The surface this binder covers on its target, an SRCR domain-containing protein from jawed vertebrates, combines positively charged loops with a largely hydrophobic stretch. The binder is a 66-residue miniprotein that meets it mainly through two helices.

Target sequence: MPSAMPSPCSAPCILAALLFLWAQAQAQNEPAKIQLRLAGSKRKHNEGRVEVYYNGEWGTVCDDDFSIYAATVVCRELGYVEAVSWSPSAKFGQGEGRIWLDNVHCTGREVTLAECSSNGFGVSDCKHSEDVGVVCSTRRIPGFRFVGALANNVEVNHCHYSASPSKPSRS

Starting binder: QNLAMPGMSPEAFKEMMRLDLAMVLADMREFGASEEEIQDEIDQYREFLKEQGFESDFEAILAAAQ

Co-folded model of the target and the binder:
């Protein structure tokens, strides 16, 4: 069980604790756990049909009310810095199976698409001809694939960012 | 950003960055990234490692990631 330290200060390691919260690998009481992928015969590394793994099955997202804000959440959850655009009407080809999300409304600040409002998982009257796709920026978040593993099994130590007292820079 | 994990050995951090870069480059090549896009990603990794204090290690990390 992860400790939600009130101040991610010197002990335990502040950076590991922050990365653990970002990964949300275990102790967070999140509404739903999903996985995302980009799919379609014409996908590229940074673009494709949005597919969601939920309740043991891959499914798609309907384009109704989809937005650049929802695309941003999708792209960030996939490890890209931002979204460039999104496409309606199964531009990347129709998927199969369930349509997991419909009428998705995101602020753009959610850490997972599952936190955006919607009609509820599996509640949709759409067809796969309305499957949404995204185009993510080609820039990726360095180290993204390993942040969760570190948070799950790393003893948190006193930290300073990057072993350097230099300011954290994001711009 | 500050994704470096203080308290982690420099060797462990470098290995994680090598693995991440290897997976990213393999994915980009599998799904049709251009050589310009690949070089842009490599350049972004170099800049990130420079910010984390590992610039002198970048070429070895890159060579091992490919």
């Amino acid at each position: 069980m992860p400790s939600a330290m009130p101040s991610p200060c010197s002990a335990p390691c502040i950076l590991a604790a922050l990365l653990f919260l970002w990964a949300q690998a275990q102790a967070q009481n999140e509404p739903a756990k999903i996985q995302l992928r980009l799919a379609g015969s014409k996908r590229k590394h940074n673009e494709g049909r949005v597919e969601v793994y939920y309740n043991g099955e891959w499914g798609t997202v309907c384009d109704d009310d989809f937005s650049i804000y929802a695309a941003t959440v999708v792209c960030r959850e996939l490890g890209y810095v931002e979204a460039v655009s999104w496409s309606p009407s199964a531009k990347f080809g129709q998927g199969e199976g369930r349509i997991w999300l419909d009428n998705v409304h995101c602020t753009g600040r959610e850490v997972t698409l599952a936190e955006c409002s919607s009609n509820g998982f599996g509640v949709s009257d759409c067809k796969h001809s309305e499957d949404v796709g995204v185009v993510c920026s080609t820039r990726r978040i360095p180290g993204f694939r390993f942040v969760g593993a570190l948070a799950n099994n790393v003893e948190v130590n006193h930290c300073h960012y990057s072993a350097s007292p230099s300011k954290p820079s994001r711009s | 950003q500050n994704l470096a994990m203080p308290g982690m050995s420099p060797e462990a951090f470098k290995e994680m960055m090598r693995l991440d870069l290897a997976m990213v480059l393999a994915d980009m090549r599998e799904f049709g990234a251009s050589e310009e896009e690949i070089q842009d990603e490599i350049d972004q990794y170099r800049e990130f490692l420079k910010e984390q204090g590992f610039e002198s290690d970048f070429e070895a990390i890159l060579a091992a990631a490919q």

All structures and outcomes here are predictions from a model, and none has been checked by experiment. Each variant is compared with the baseline, the best design up to that point. Target residues are marked as such; all others belong to the binder.

## Variant 1: M16F and L19Y

M16 and L19, in the first helix, both rest against target F146. Do M16F and L19Y together improve predicted binding?

Prediction: No, the variant binds worse, and its placement on the target is uncertain. Two rigid rings may crowd target F146, but neither change can be blamed alone.

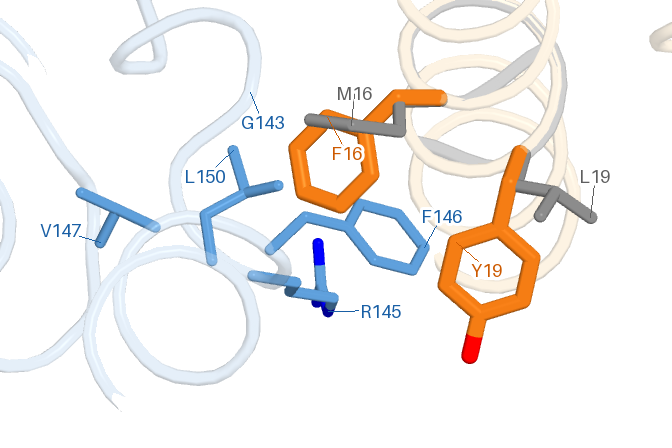
M16F and L19Y overlaid on the earlier pose near target F146, with old side chains gray, new ones orange and target residues blue. Dashes in these pictures mark polar contacts in a single prediction; the text goes by what most predictions agree on, which may be fewer bonds.

## Variant 2: F31L

F31, in the first helix, lies against target R43, K44 and H45, and its backbone hydrogen-bonds to that of target H45. What does F31L do to predicted affinity?

Prediction: Affinity falls, and no reliable pose emerges. Leucine is hydrophobic too, but may be a poor substitute for a broad aromatic face against these basic side chains.

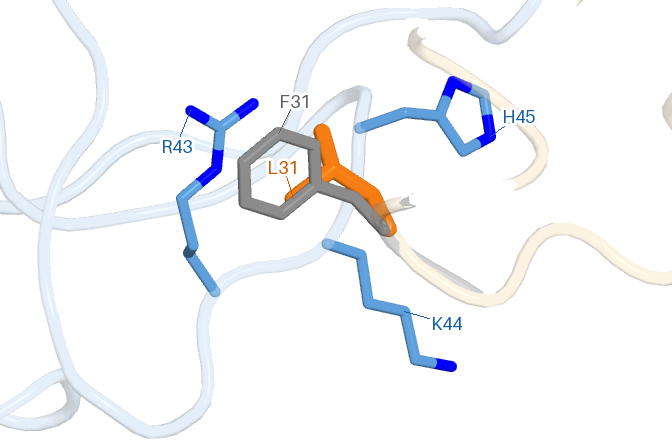
F31L overlaid on the earlier pose beside target R43, K44 and H45.

## Variant 3: M17I

M17, in the first helix, touches target G143. Would M17I count as affinity-maturing in the model?

Prediction: No, it erodes affinity, and the binder's position is in doubt. A branched side chain may fit this particular arrangement less well than flexible methionine.

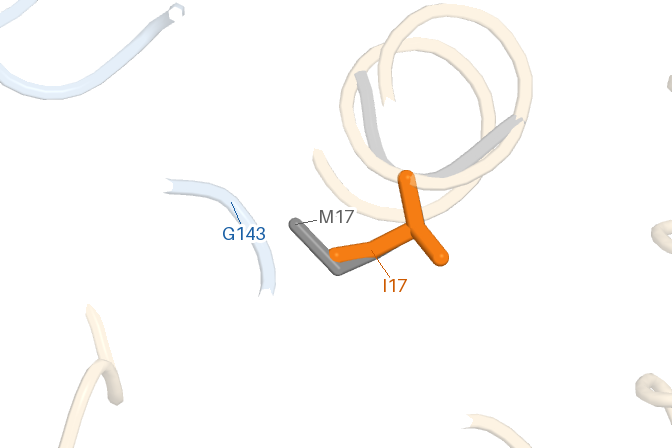
M17I overlaid on the earlier pose next to target G143.

## Variant 4: L19V and Y45F

L19 contacts target F146, while Y45, in the second helix, contacts target P142. After L19V and Y45F, how does the binder compare with the baseline?

Prediction: It binds worse, with no dependable placement. Valine has less reach than leucine and phenylalanine lacks tyrosine's hydroxyl, so either loss could be responsible.

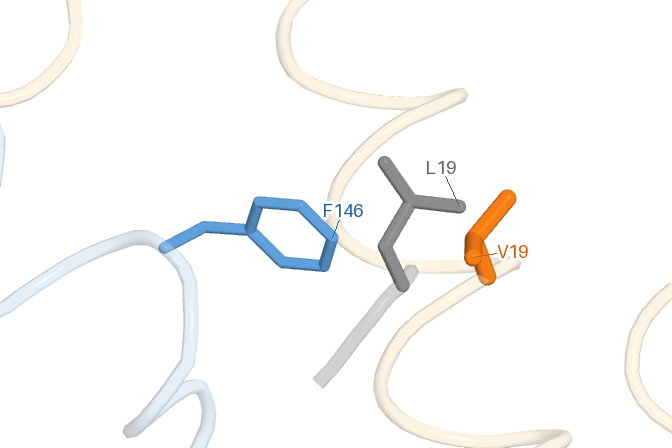
L19V shown with target F146.

## Variant 5: M5Y and E41D

M5, in the loop before the first helix, touches target L150, and E41, in the second helix, leans on target R140. Do M5Y and E41D help or hurt predicted binding?

Prediction: They help greatly, and both enter the baseline. Y5 hydrogen-bonds to the backbone of target P142 and F144 and sits against target G143. D41 keeps the contact with target R140 and adds a salt bridge.

The binder also resettles. M16 reaches target G143, M17 meets target P142, and Q44 hydrogen-bonds to the backbone of target T138. D27 loses its salt bridge to target R140, while F31 and A33 stop resting on target H45. The new polar links plausibly anchor this arrangement, though the credit cannot be divided between the changes.

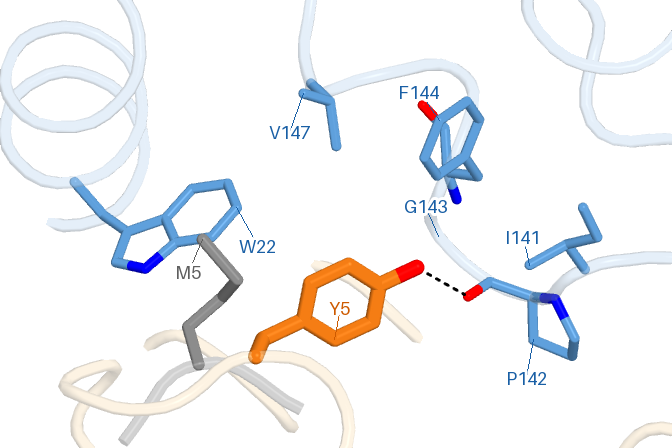
M5Y near target W22, P142, G143 and F144, with the old binder overlaid on the new pose.

## Variant 6: F48Y

F48, in the second helix, rests on target P142. Does F48Y reduce predicted affinity?

Prediction: Yes, sharply, and the model cannot place the binder with assurance. Aromatic rings sit well against proline, but the added hydroxyl may lack room or a hydrogen-bond partner.

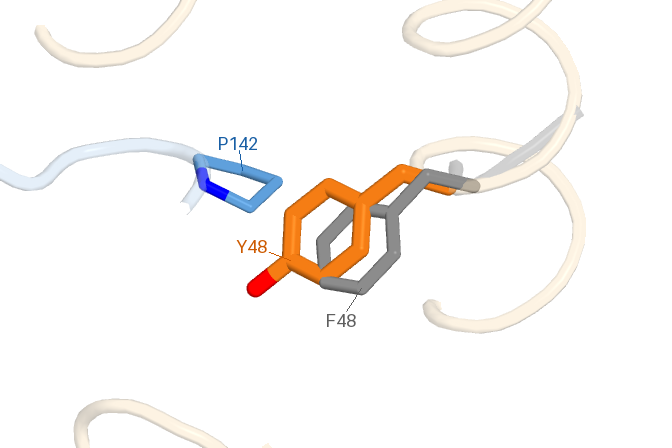
F48Y shown with target P142.

## Variant 7: F31R

In this baseline, F31 touches target R43 and R170. Does F31R make for better predicted binding?

Prediction: No, binding is much worse. R31 finds no lasting partner and the binder moves. Q44 gains contact with target R139, but Y5 no longer rests on target G143, and D27 loses a salt bridge to target R43. Losing the ring is a likely cause, perhaps compounded by bringing a positive charge toward arginines.

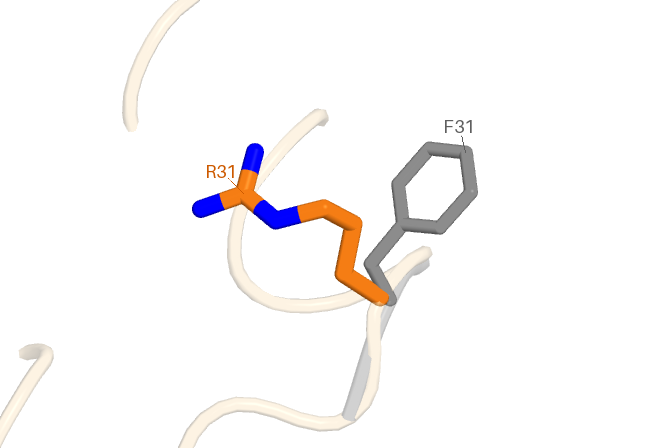
F31R with the old binder overlaid on the new pose and no target residue near enough to draw.

## Variant 8: M17I

M17 now lies against target P142. How does predicted affinity respond to M17I in this setting?

Prediction: Affinity rises, and I17 joins the baseline. It touches the same proline, so the contacts alone do not explain the gain. The identical change was unfavorable when this position faced target G143, which suggests that isoleucine's value depends on how the binder is seated.

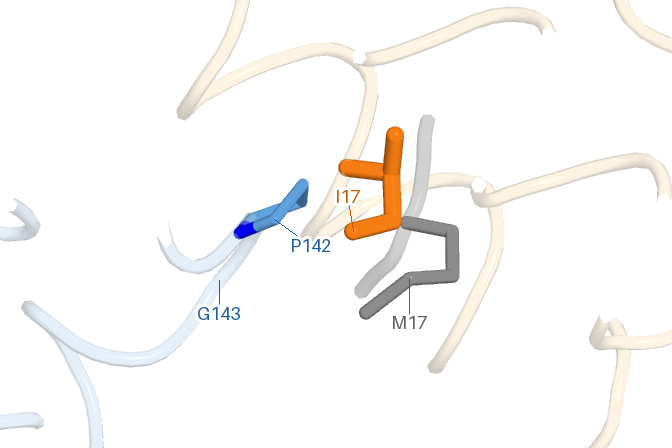
M17I beside target P142 and G143.

## Variant 9: V24A and F31N

In the first helix, V24 contacts target R140 and F31 contacts target R43. Would V24A with F31N be expected to mature affinity?

Prediction: No, the pair erodes it severely and leaves the pose unresolved. Both changes remove nonpolar surface that lay against arginines. The earlier results at position 31 make F31N a suspect, but V24A may contribute.

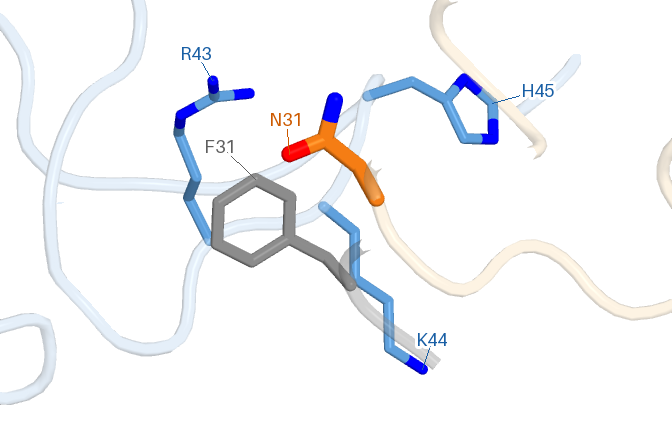
F31N shown with target R43, K44 and H45.

## Variant 10: Q44R

Q44, in the second helix, hydrogen-bonds to the backbone of target T138 and R140 and touches target R139. With Q44R, how does the binder measure up to the baseline?

Prediction: It binds far worse. R44 still touches target R139, but the backbone hydrogen bonds are gone. D20 also loses a salt bridge to target R145, and D41 stops leaning on target R140.

New contacts from M8 to target L19, M16 to target V147 and D20 to the backbone of target F146 do not compensate. Glutamine's neutral amide probably suits this arginine-rich loop better than another positive charge.

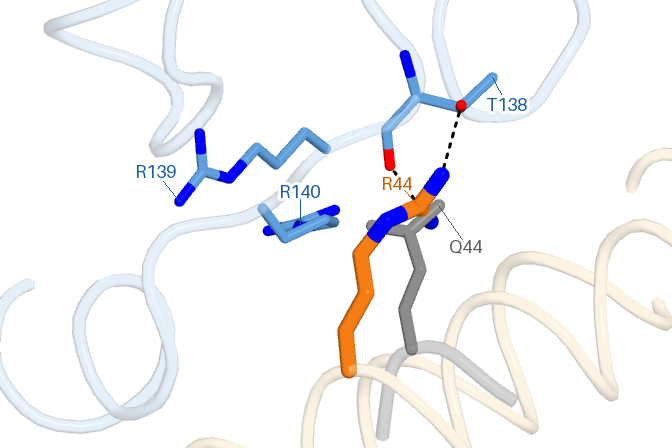
Q44R beside target T138, R139 and R140.

## Variant 11: D20W

D20, in the first helix, forms a salt bridge with target R145, hydrogen-bonds to the backbone of target G143, and touches target G143 and F146. Is D20W a help or a hindrance to predicted binding?

Prediction: It hurts badly, and no trustworthy pose is found. Tryptophan cannot reproduce the carboxylate's interactions and is probably too bulky for this central spot.

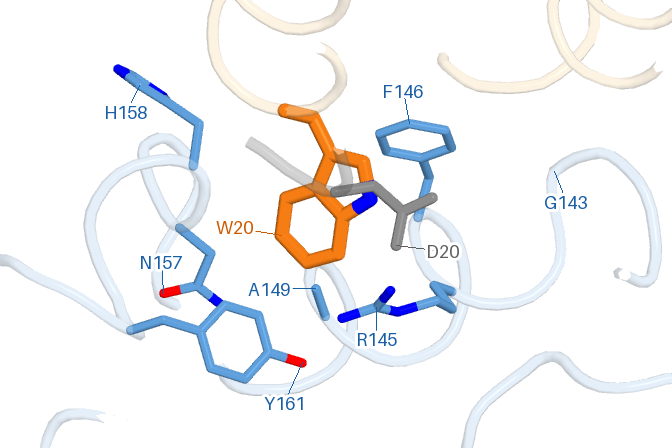
D20W among target residues including G143, R145, F146 and Y161.

## Variant 12: F48Y

F48 still rests on target P142, and the baseline now carries I17. Does F48Y lower predicted affinity here?

Prediction: Yes, by a wide margin. Y48 keeps the proline contact, so the contacts offer no clear explanation. Poor results in both backgrounds suggest that the hydroxyl itself is unwelcome.

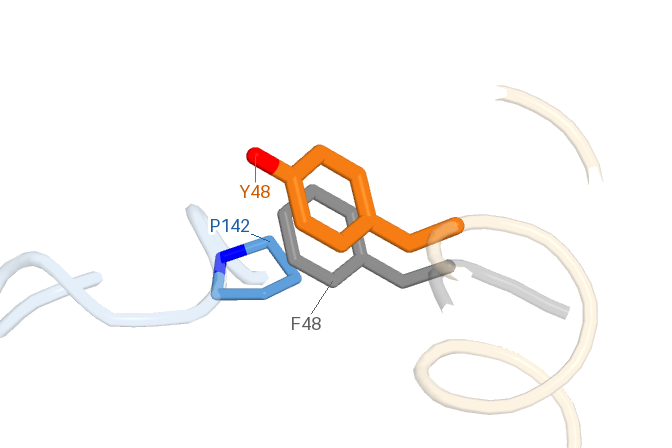
F48Y next to target P142.

## Variant 13: M16D and I17E

M16 lies against target G143 and F146, and I17 against target P142. Do M16D and I17E strengthen predicted binding?

Prediction: No, binding drops steeply and the placement becomes unreliable. Although the target has many basic residues nearby, these positions face a nonpolar patch, where burying carboxylates is probably costly. The share of each change is unknown.

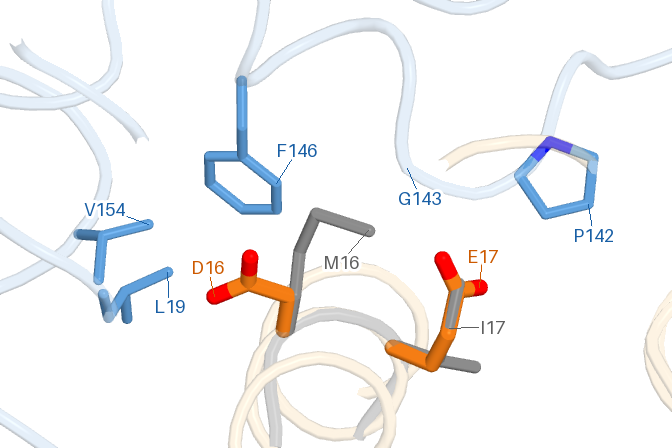
M16D and I17E overlaid on the earlier pose near target L19, P142, G143 and F146.

## Variant 14: V24E

V24 sits against target R140. Which way does V24E move predicted affinity?

Prediction: Affinity rises, and E24 is carried forward. It preserves that contact and adds salt bridges to target R140 and R145. D20 now also pairs with target R140, D27 touches target H45, and F31 reaches target K44, while D41 lets go of target R140.

Glutamate probably works because its methylene groups can lie along an arginine while its tip complements the surrounding positive charge.

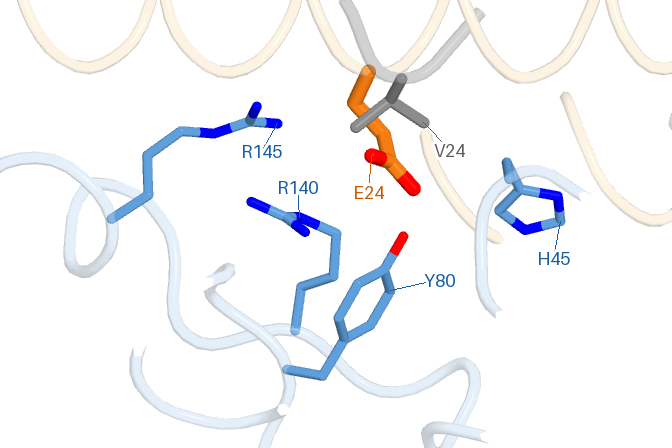
V24E with target H45, Y80, R140 and R145.

## Variant 15: F31Q

F31 now rests against target R43 and K44. Would the model treat F31Q as an affinity-maturing change?

Prediction: No, it erodes affinity heavily. Q31 holds no consistent contact, and the binder slides. It gains hydrogen bonds from the P6 backbone to target Q26 and from Q44 to target R139, and M16 meets target L15.

However, A12 leaves target L19, D20 loses its salt bridge to target R140, and E24 no longer lies along that arginine. The ring at position 31 seems to steady contacts well beyond its own.

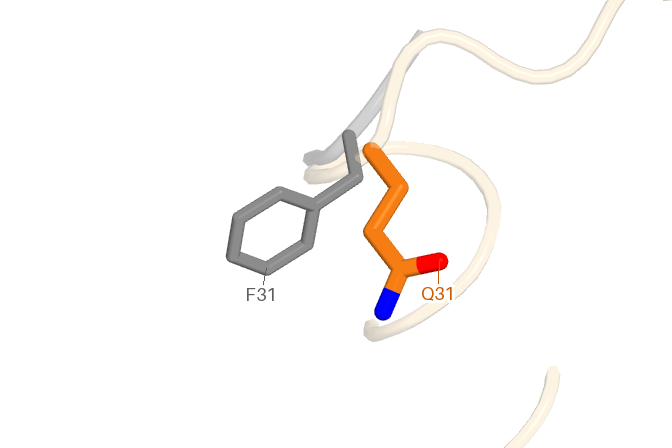
F31Q with the old binder overlaid on the new pose and no target residue within drawing range.

## Variant 16: Y5D

Y5 nestles against target W22 and G143 and hydrogen-bonds to the backbone of target P142 and F144. Following Y5D, where does the binder stand relative to the baseline?

Prediction: It binds much worse and adopts a different pose, in which D5 has no stable partner. Aspartate presumably lacks both the reach for those backbone groups and the ring to meet the tryptophan. This supports an anchoring role for Y5.

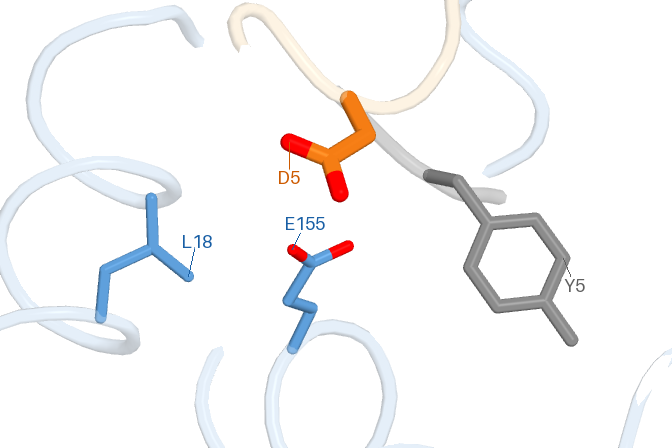
Y5D near target L18 and E155, with the old binder overlaid on the new pose.

## Variant 17: D27E and F31N

D27, in the first helix, forms a salt bridge with target R43 and touches target H45, while F31 contacts target R43 and K44. Do D27E and F31N hurt or help predicted binding?

Prediction: They hurt considerably. The binder repositions, E27 pairs with target R145 instead, and N31 makes no persistent contact. M16 gains target L15, and D20 touches target P142 and R145.

The losses echo F31Q: A12 parts from target L19, D20's salt bridge to target R140 breaks, and E24 stops resting on that arginine. This points toward the missing ring, although D27E is not tested alone.

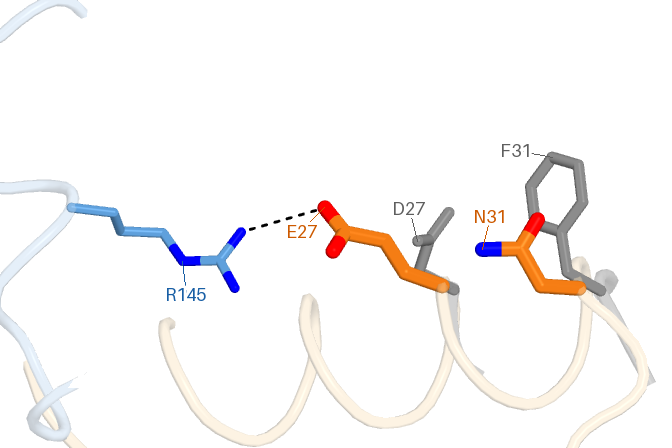
D27E and F31N with target R145, the old binder overlaid on the new pose.

## Variant 18: E24A

E24 lies along target R140 and forms salt bridges with target R140 and R145. Does E24A weaken predicted affinity?

Prediction: Yes, greatly. A24 still touches target R140 but cannot pair with either charge. D41 regains its salt bridge to target R140, yet D20 loses its own, and Q44 loses its hydrogen bond to the backbone of target T138. Together with V24E, this suggests that the charge matters more than simple contact.

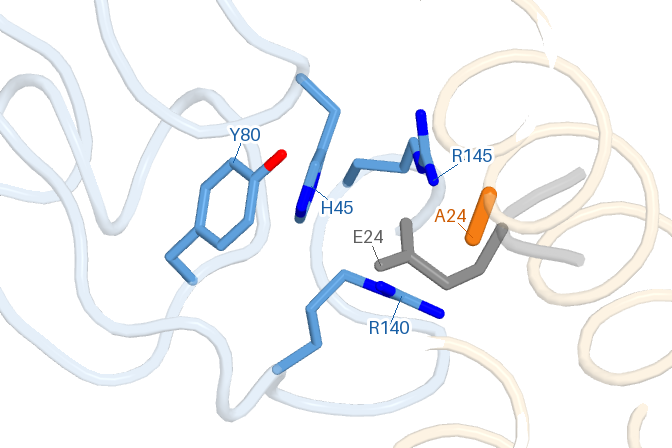
E24A with target H45, Y80, R140 and R145.

## Variant 19: F48E

F48 sits against target P142. Does F48E give tighter predicted binding?

Prediction: No, binding is far worse, with no convincing pose. Glutamate offers neither a flat face nor a nonpolar tip. As with tyrosine, polarity appears to be poorly tolerated at this position.

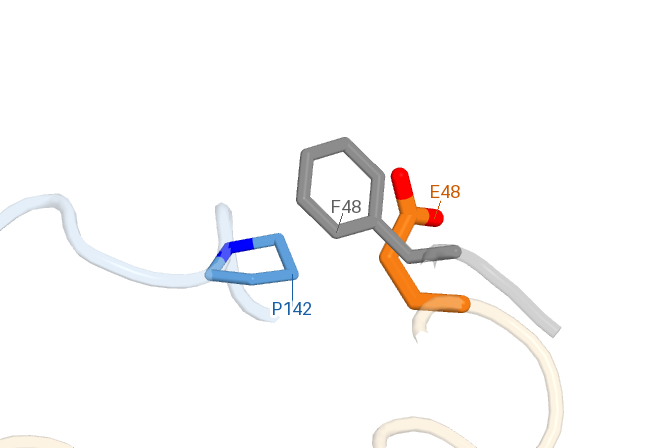
F48E shown with target P142.

## The best design and what the target favors

The best design is variant 14, which carries M5Y, M17I, V24E and E41D. Its predicted binding is far better than that of the starting binder, and its interface is modelled with confidence.

Final binder: QNLAYPGMSPEAFKEMIRLDLAMELADMREFGASEEEIQDDIDQYREFLKEQGFESDFEAILAAAQ

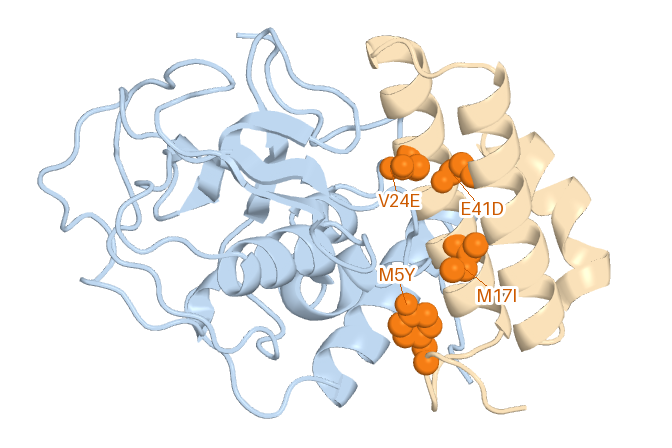
The whole final complex, with the target pale blue, the binder pale orange and side chains that differ from the start as orange spheres.

The predictions favor a binder that matches each patch separately. Around target P142, G143 and F146, they favor nonpolar side chains: M16, L19, F48 and, in the final arrangement, I17. Tyrosine at position 5 links target W22 with the backbone of target P142 and F144. The binder's M8, E11, A12 and E15 also touch the target helix running from L15 to W22, though none is varied here.

Facing target R140 and R145, the predictions favor acids, with D20 and E24 at the center and D27 reaching toward target R43. D41 is retained but makes no target contact in the final model. Neutral Q44 and Y45 hydrogen-bond to the loop around target R140, and position 31 does best with phenylalanine against target R43 and K44.

The predictions disfavor any tested replacement of F31, arginine at 44, tryptophan at 20, alanine at 24, and a hydroxyl or acid at 48. Acids also fare poorly at 5 and as a pair at 16 and 17. Despite this surface's many positive charges, added negative charge is favored only where it can reach a basic partner.